# Editing a nanobody against a YhbY family protein

We start with a nanobody of 120 residues for which the prediction finds no dependable placement on its target, a YhbY family RNA-binding protein from the DPANN group. The target sequence may cover just one domain. All structures and binding effects here are computed, so experiments could tell a different story.

Our target: MNMKTEEIKKLKSRARLMEPIVRIGKNGLTDSAILQVKKMINKKKLVKVKFLRSFIESNDRKAAAKQLAEATNSELIDQVGFVAVLYKR

Our starting nanobody: QVQLVESGGGLVQAGGSLRLSCAASGSISSFNLMGWYRQAPGKQREVVATSFSSGTTNYADSVKGRFTISRDNDKNTVDLQMNNLKPEDTADYYCRAADYRRIDKIYAYWGQGTQVTVSS

The predicted pose of the binder on its target:
Amino acid sequence: MNMKTEEIKKLKSRARLMEPIVRIGKNGLTDSAILQVKKMINKKKLVKVKFLRSFIESNDRKAAAKQLAEATNSELIDQVGFVAVLYKR
Amino acid sequence: QVQLVESGGGLVQAGGSLRLSCAASGSISSFNLMGWYRQAPGKQREVVATSFSSGTTNYADSVKGRFTISRDNDKNTVDLQMNNLKPEDTADYYCRAADYRRIDKIYAYWGQGTQVTVSS
């Protein structure tokens, strides 16, 4: 749970070139979207999720990113712009 | 199987307050998500507030600053304190409990709902 700063920096660097695996739109953090992220993060360990404008217009992106990390039993590495980076050890 | 037992709905004047309460029962004593949703006539069900077992909370923009969700992880209860109620808060309110920790399945349960009516 308390990751070292160096570890976080390396994960952020790896994530910069990654494509988002899931896009979150107007329907929000549905069970289907959460399940999709859970399956991908279990396989890949480090994943990127994009919040579409239709979601961000009515939702707090930082709160949503934290909630998504909790729902997928993963760690929120970064949330910048419309993107959240999640990691599962 | 899990049952959710809701209480606290009713009729209230605009500007008033209500407190909704929901208790989960059954073999799953702990959920990593509990929350409140609502559905107004002719509308789709929408999230109002959610609380994860970690303490993380989320609120719909329309209720921020007026509603407060609180959770007791040991009792598997979640309450929604609703202050400064407005006619647009009128809806059926539903409690939901979910366990997202399994990789291949989401266990989720809904209450029967409780009606909140806010008169002007």

Numbering runs sequentially along each chain, with no antibody scheme. Edits are always in the binder, mostly in its three binding loops, CDR1 to CDR3.

## Trial 1: Ser29Phe + Ser54Leu

We replace two serines, in CDR1 and CDR2, neither with contacts we can trust. Predicted binding improves greatly, and this becomes the best design so far. Leu54 lies against target Lys66, Gln67 and Glu70, and its backbone hydrogen-bonds to Gln67, while Phe29 finds no lasting partner. Leucine plausibly anchors the loop by covering the carbon stretches of those helix side chains, though the edits are not separated.

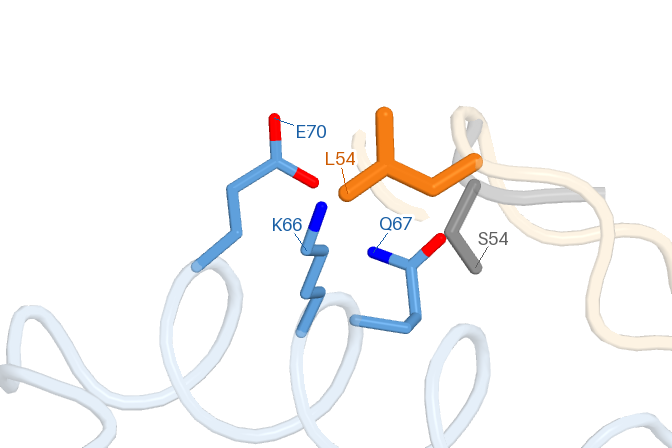
Ser54Leu by target Lys66, Gln67 and Glu70, with the old binder laid onto the new pose (old side chain gray, new orange, target blue). The close-ups each come from a single predicted structure, whose polar contacts are dashed; a bond that most other predictions lack is treated as absent in the text.

## Trial 2: Ile106Leu

Ile106, in CDR3, rests against target Asp31 and Leu35. The variant performs far worse in the prediction, and we drop it. Leucine only grazes Asp31, and binder Tyr100 loses target Ala71. These side chains are isomers, so shape probably matters here as well as greasiness.

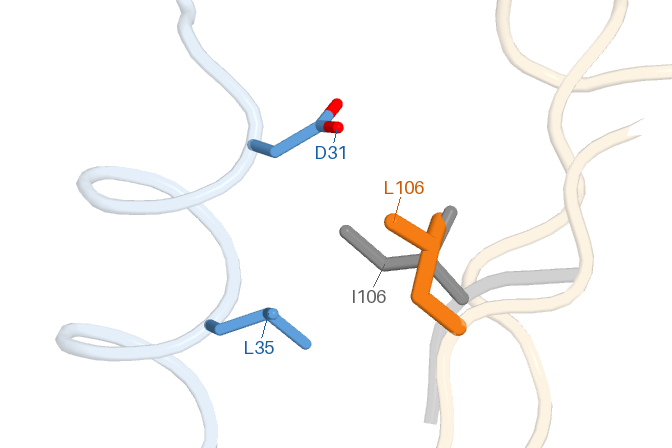
Ile106Leu beside target Asp31 and Leu35.

## Trial 3: Tyr100Pro

Tyr100, in CDR3, hydrogen-bonds to target Asp31, touches Ile34 and Ala71, and reaches Lys38 through its backbone. The computed verdict is little change, so tyrosine stays. Proline keeps all but Asp31, while binder Asn32 gains a hydrogen bond to target Glu70. The aromatic ring appears dispensable.

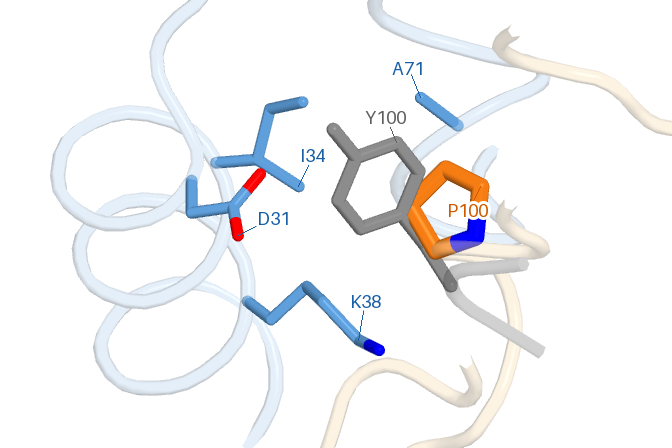
Tyr100Pro among target Asp31, Ile34, Lys38 and Ala71.

## Trial 4: Leu54Phe + Asn58Arg

Leu54 covers the target helix, and Asn58, also in CDR2, hydrogen-bonds to the backbone of target Lys26 and Asn27. Predicted binding falls steeply, and we discard the pair. No reliable pose remains. Either larger side chain could crowd its site.

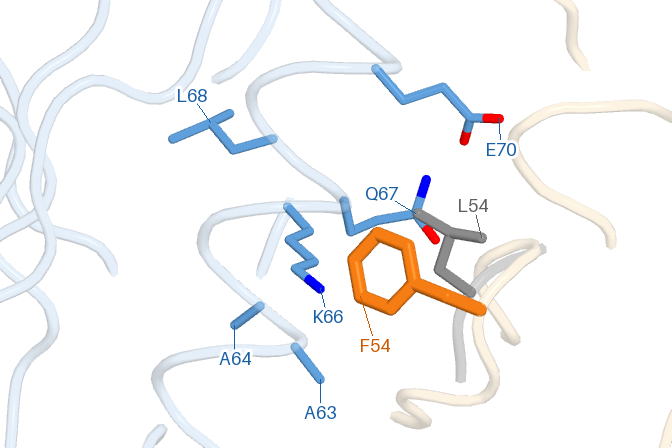
Leu54Phe, laid onto the earlier pose, near target Lys66, Gln67 and Glu70.

## Trial 5: Thr56Asn + Lys105Gln

Thr56, in CDR2, nestles against target Leu29, Phe55 and Gln67; Lys105, in CDR3, brushes target Leu35 and Lys38. We compute much weaker binding and keep neither edit. The placement becomes uncertain. Asparagine may be too polar for threonine's partly hydrophobic site.

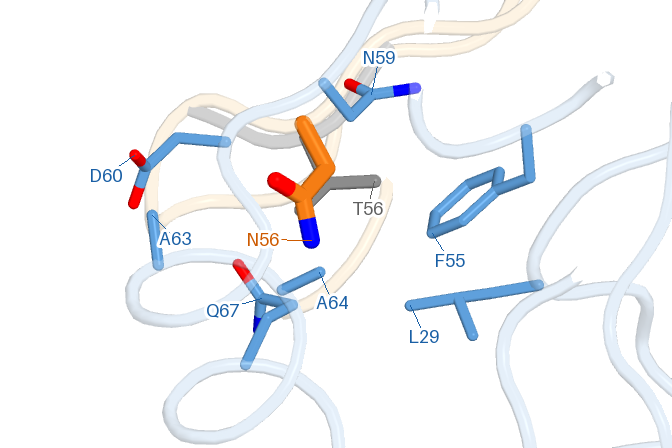
Thr56Asn, laid onto the earlier pose, near target Leu29, Phe55 and Gln67.

## Trial 6: Arg96Trp + Ile106Thr

In CDR3, Arg96 forms a salt bridge with target Asp31, and Ile106 meets Asp31 and Leu35. Modelled binding is severely impaired, so both stay as they were. Tryptophan touches Asp31 but cannot pair with its charge, threonine holds no steady contact, and the binder shifts, losing several CDR2 contacts. Either edit could be responsible.

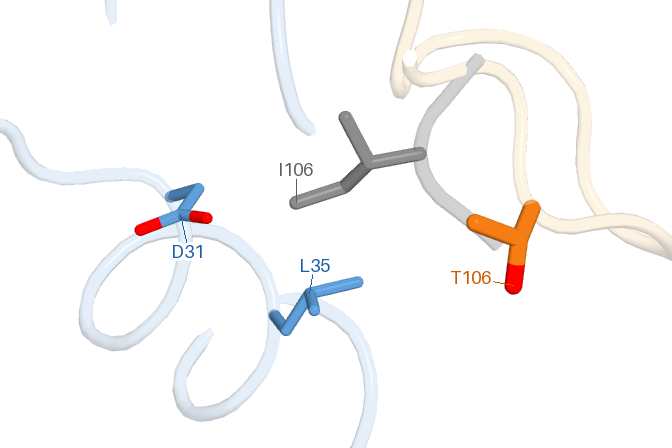
Ile106Thr beside target Asp31 and Leu35.

## Trial 7: Phe52Met + Ser53Ala

In CDR2, Phe52 contacts target Leu29, Ile34 and Gln67, while Ser53 hydrogen-bonds to Gln67 and Glu70. This variant is predicted to do worse than the best design so far, and we set it aside. The pose moves: methionine lies against target Gln67, Glu70 and Ala71, and alanine merely skims Glu70. New contacts elsewhere apparently cannot repay the lost hydrophobic fit, hydrogen bonds and Leu54 contacts.

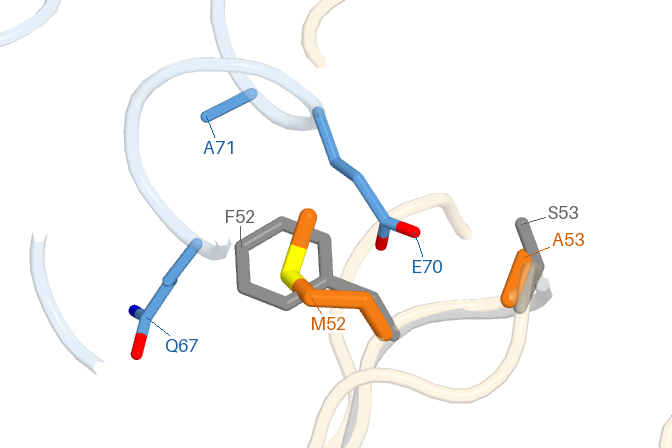
Phe52Met + Ser53Ala near target Gln67, Glu70 and Ala71, with the old binder laid onto the new pose.

## Trial 8: Leu33Gln + Thr57Gln

Leu33, in CDR1, has no regular target partner, and Thr57, in CDR2, hydrogen-bonds through its backbone to target Asn59. The predicted verdict is an improvement, and we carry both edits forward. Neither glutamine adds a steady contact, although binder Asn32 gains a hydrogen bond to target Glu70. That bond also appeared in trial 3 without a net gain, so the contacts leave this result largely unexplained.

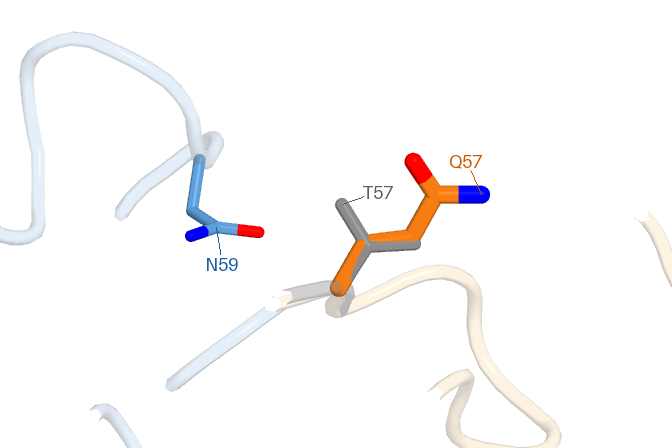
Thr57Gln beside target Asn59.

## Trial 9: Ser30Arg

Ser30, in CDR1, makes no consistent contact with the target. Expected binding hardly changes, and we retain serine. Arginine does form a salt bridge with target Glu70. Perhaps the cost of shedding water and fixing a flexible side chain cancels the attraction.

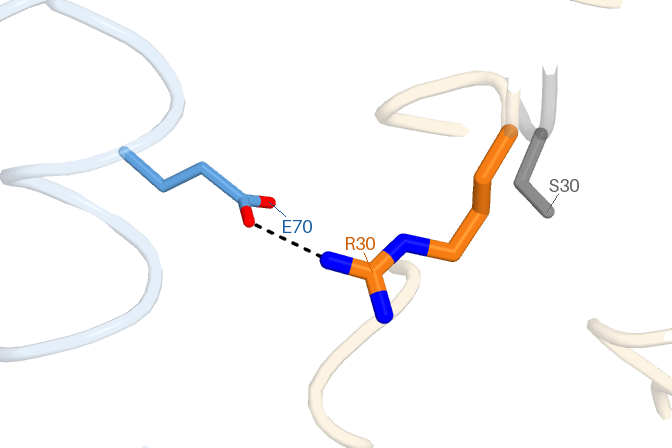
Ser30Arg beside target Glu70.

## Trial 10: Leu54Ser + Gln57Thr

We restore two starting residues, replacing Leu54 on the target helix and Gln57, whose backbone bonds to target Asn59. Computed binding is much weaker, and we reject the reversal. The pose shifts, Ser54 makes just a backbone hydrogen bond to target Glu70, and Thr57 loses Asn59. Since threonine was compatible with the earlier pose, losing leucine is the likelier cause.

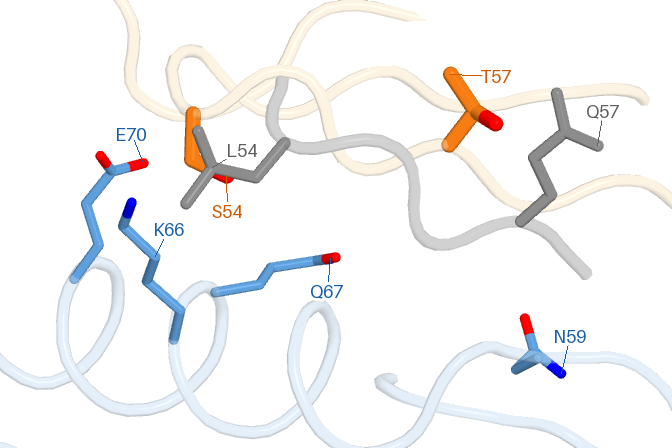
Leu54Ser + Gln57Thr with target Asn59, Lys66, Gln67 and Glu70.

## Trial 11: Tyr100Arg + Arg101Ala

Tyr100 spans target Asp31, Ile34, Lys38 and Ala71, and its neighbor Arg101 contacts target Asn73. Predicted binding is roughly preserved, so we adopt neither edit. Arg100 reaches target Glu70, Ala71 and Asn73, and Ala101 meets Lys38 and Ala71, but binder Asn32 and Asn58 lose hydrogen bonds. Gains and losses seem to balance.

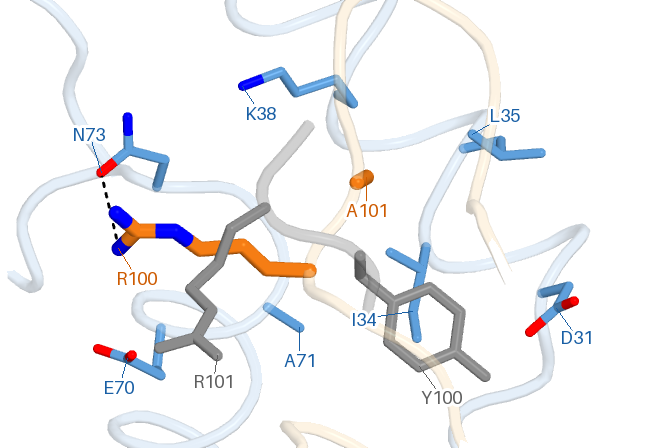
Tyr100Arg + Arg101Ala near target Asp31, Ile34, Lys38, Glu70, Ala71 and Asn73.

## Trial 12: Phe52Pro + Leu54Ser

Phe52 reaches target Leu29, Ile34 and Gln67, and Leu54 covers Lys66, Gln67 and Glu70. The variant fares far worse in the model and is dropped. It has no trustworthy pose, probably because two substantial hydrophobic side chains go at once; proline may also distort the loop.

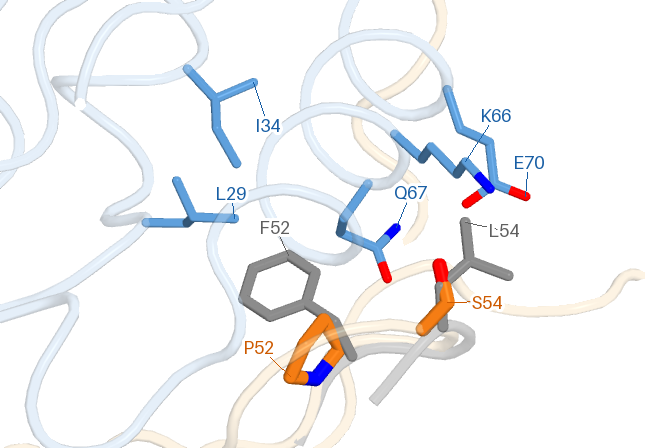
Phe52Pro + Leu54Ser, laid onto the earlier pose, near target Leu29, Ile34, Lys66, Gln67 and Glu70.

## Trial 13: Lys105Glu

Lys105 now only brushes target Lys38. Our computed verdict is steady binding, and lysine stays. Glutamate makes the same glancing contact, so charge seems unimportant here. That also points toward Thr56Asn as the trouble in trial 5.

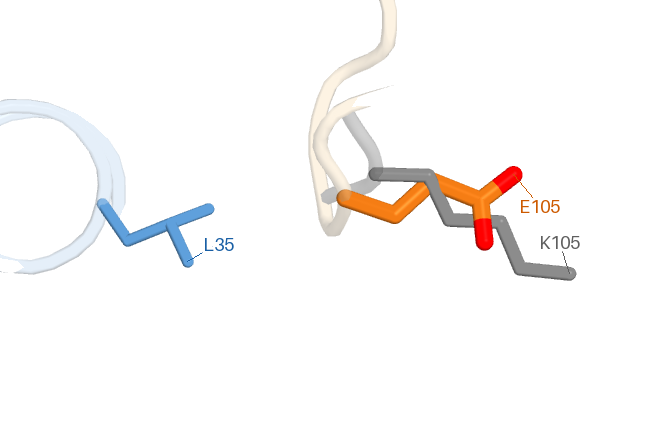
Lys105Glu near target Leu35.

## Trial 14: Leu54Glu + Arg101Gln

Leu54 sits by target Lys66, Gln67 and Glu70, and Arg101 touches target Asn73. Predicted binding drops sharply, and we leave both unchanged. The model no longer settles on a pose. Glutamate would bring a negative charge close to target Glu70, a plausible but unisolated cause.

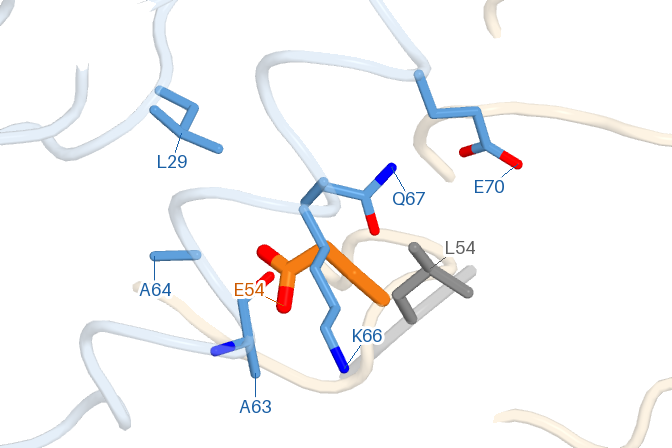
Leu54Glu, laid onto the earlier pose, near target Lys66, Gln67 and Glu70.

## Trial 15: Tyr100Thr

We return to Tyr100 and its contacts with target Asp31, Ile34, Lys38 and Ala71. We compute tighter binding, making this the best design so far. Threonine keeps Ile34 and the backbone bond to Lys38, and adds a hydrogen bond to the backbone of Ala71. Binder Asn32 and Arg101 also settle against target Glu70. Proline gave no gain, so a compact side chain that can donate a hydrogen bond may be what helps.

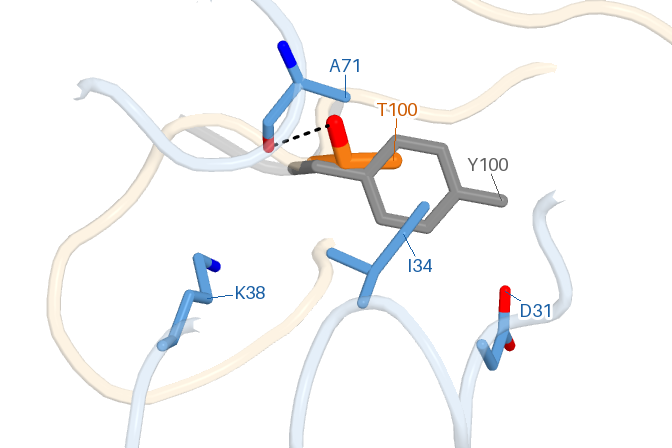
Tyr100Thr among target Asp31, Ile34, Lys38 and Ala71.

## Trial 16: Thr56Lys + Thr100Met

Thr56 meets target Leu29, Phe55 and Gln67, and Thr100 meets Ile34, Lys38 and Ala71. Modelled binding is badly impaired, so we keep both threonines. No convincing pose survives. Position 100 has tolerated large residues, which casts more suspicion on a long, charged lysine at 56.

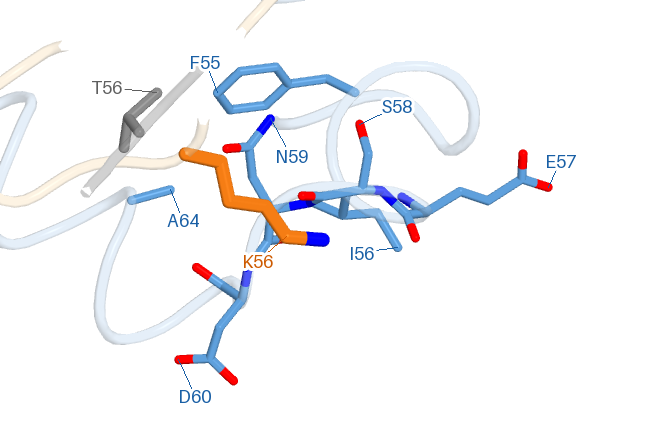
Thr56Lys, laid onto the earlier pose, near target Phe55, Asn59, Asp60 and Ala64.

## Trial 17: Gly55Leu + Thr56Ile

Binder Gly55 skims target Asn59 and Gln67, next to Thr56 in its Leu29, Phe55 and Gln67 site. The variant is predicted to perform far worse, and we discard it. Leucine adds no real contact. Isoleucine gains target Asn59, Ala63 and Ala64 but loses Leu29, while binder Asn32 loses Glu70. The loop may need glycine's flexibility, threonine's size and hydroxyl, or both.

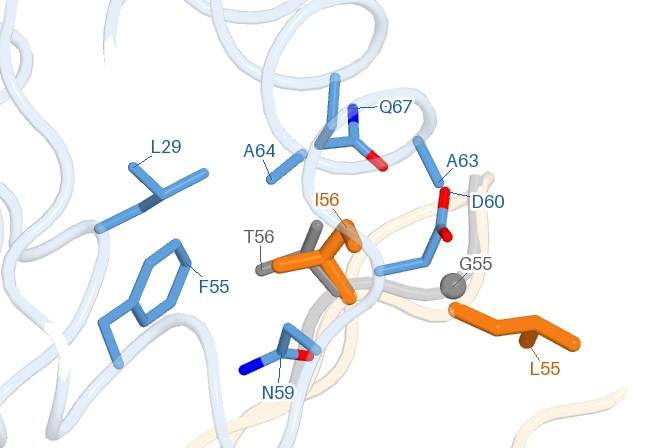
Gly55Leu + Thr56Ile near target Leu29, Phe55, Asn59, Ala63, Ala64 and Gln67.

## Trial 18: Tyr59Met

Tyr59, in CDR2, has no stable contact with the target. The predicted verdict is much the same binding, and we retain tyrosine. Methionine finds no partner either, as we would expect outside the interface.

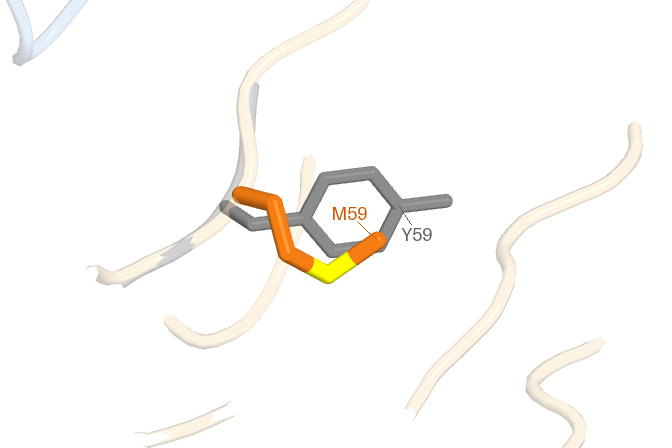
Tyr59Met, with no target residue close enough to draw.

## Trial 19: Gln33Lys + Phe52Thr

Gln33 lightly touches target Leu29 and Asp31, while Phe52 lies against Leu29, Ile34 and Gln67. Expected binding decreases greatly, and neither edit is kept. The pose becomes unreliable. Threonine probably cannot fill the ring's space, though lysine may contribute.

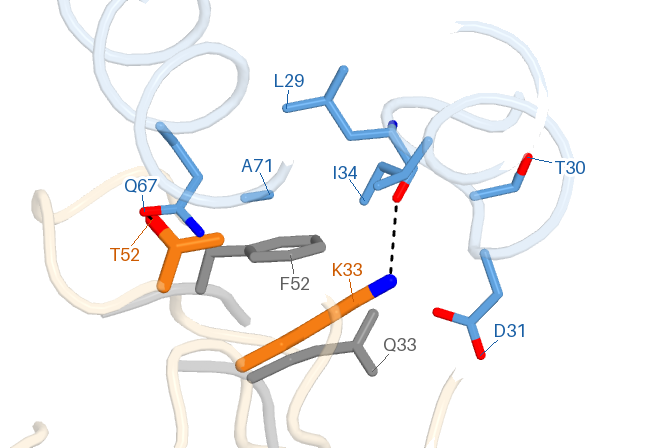
Gln33Lys + Phe52Thr near target Leu29, Asp31, Ile34 and Gln67.

## The design and its interface

The overall best comes from trial 15 and carries Ser29Phe + Leu33Gln + Ser54Leu + Thr57Gln + Tyr100Thr. It has a confidently modelled interface and is predicted to bind far better than the start.

Its sequence: QVQLVESGGGLVQAGGSLRLSCAASGSIFSFNQMGWYRQAPGKQREVVATSFSLGTQNYADSVKGRFTISRDNDKNTVDLQMNNLKPEDTADYYCRAADTRRIDKIYAYWGQGTQVTVSS

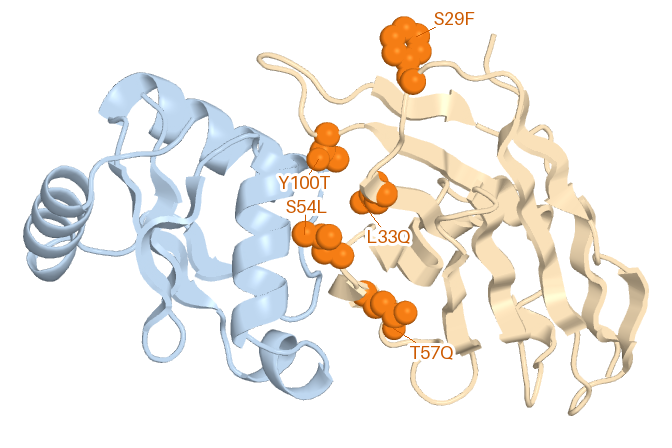
The final complex, with the target pale blue, the binder pale orange and side chains that differ from the start as orange spheres.

So what does this target want? In CDR2, the predictions favor an aromatic Phe52 against target Leu29 and Ile34, an aliphatic Leu54 across target Lys66, Gln67 and Glu70, and a small Thr56 beside target Leu29 and Phe55, with Gly55 left in place. These preferences come from paired edits, so each is an inference.

In CDR3, single edits give firmer support to Ile106 against target Asp31 and Leu35, and to the compact, hydrogen-bonding Thr100 by target Ile34 and Ala71. Polar contacts complete the modelled interface: binder Arg96 pairs with target Asp31, framework Asp61 with target Lys26, and binder Asn58 with the Lys26 backbone, while binder Asn32, Ser53 and Arg101 engage target Glu70.

The predictions argue against shrinking binder positions 52 or 54, putting charge at 54 or 56, crowding CDR2, or reshaping Ile106. The substitutions at peripheral positions 30, 59 and 105 bring no predicted gain, even when one adds a salt bridge.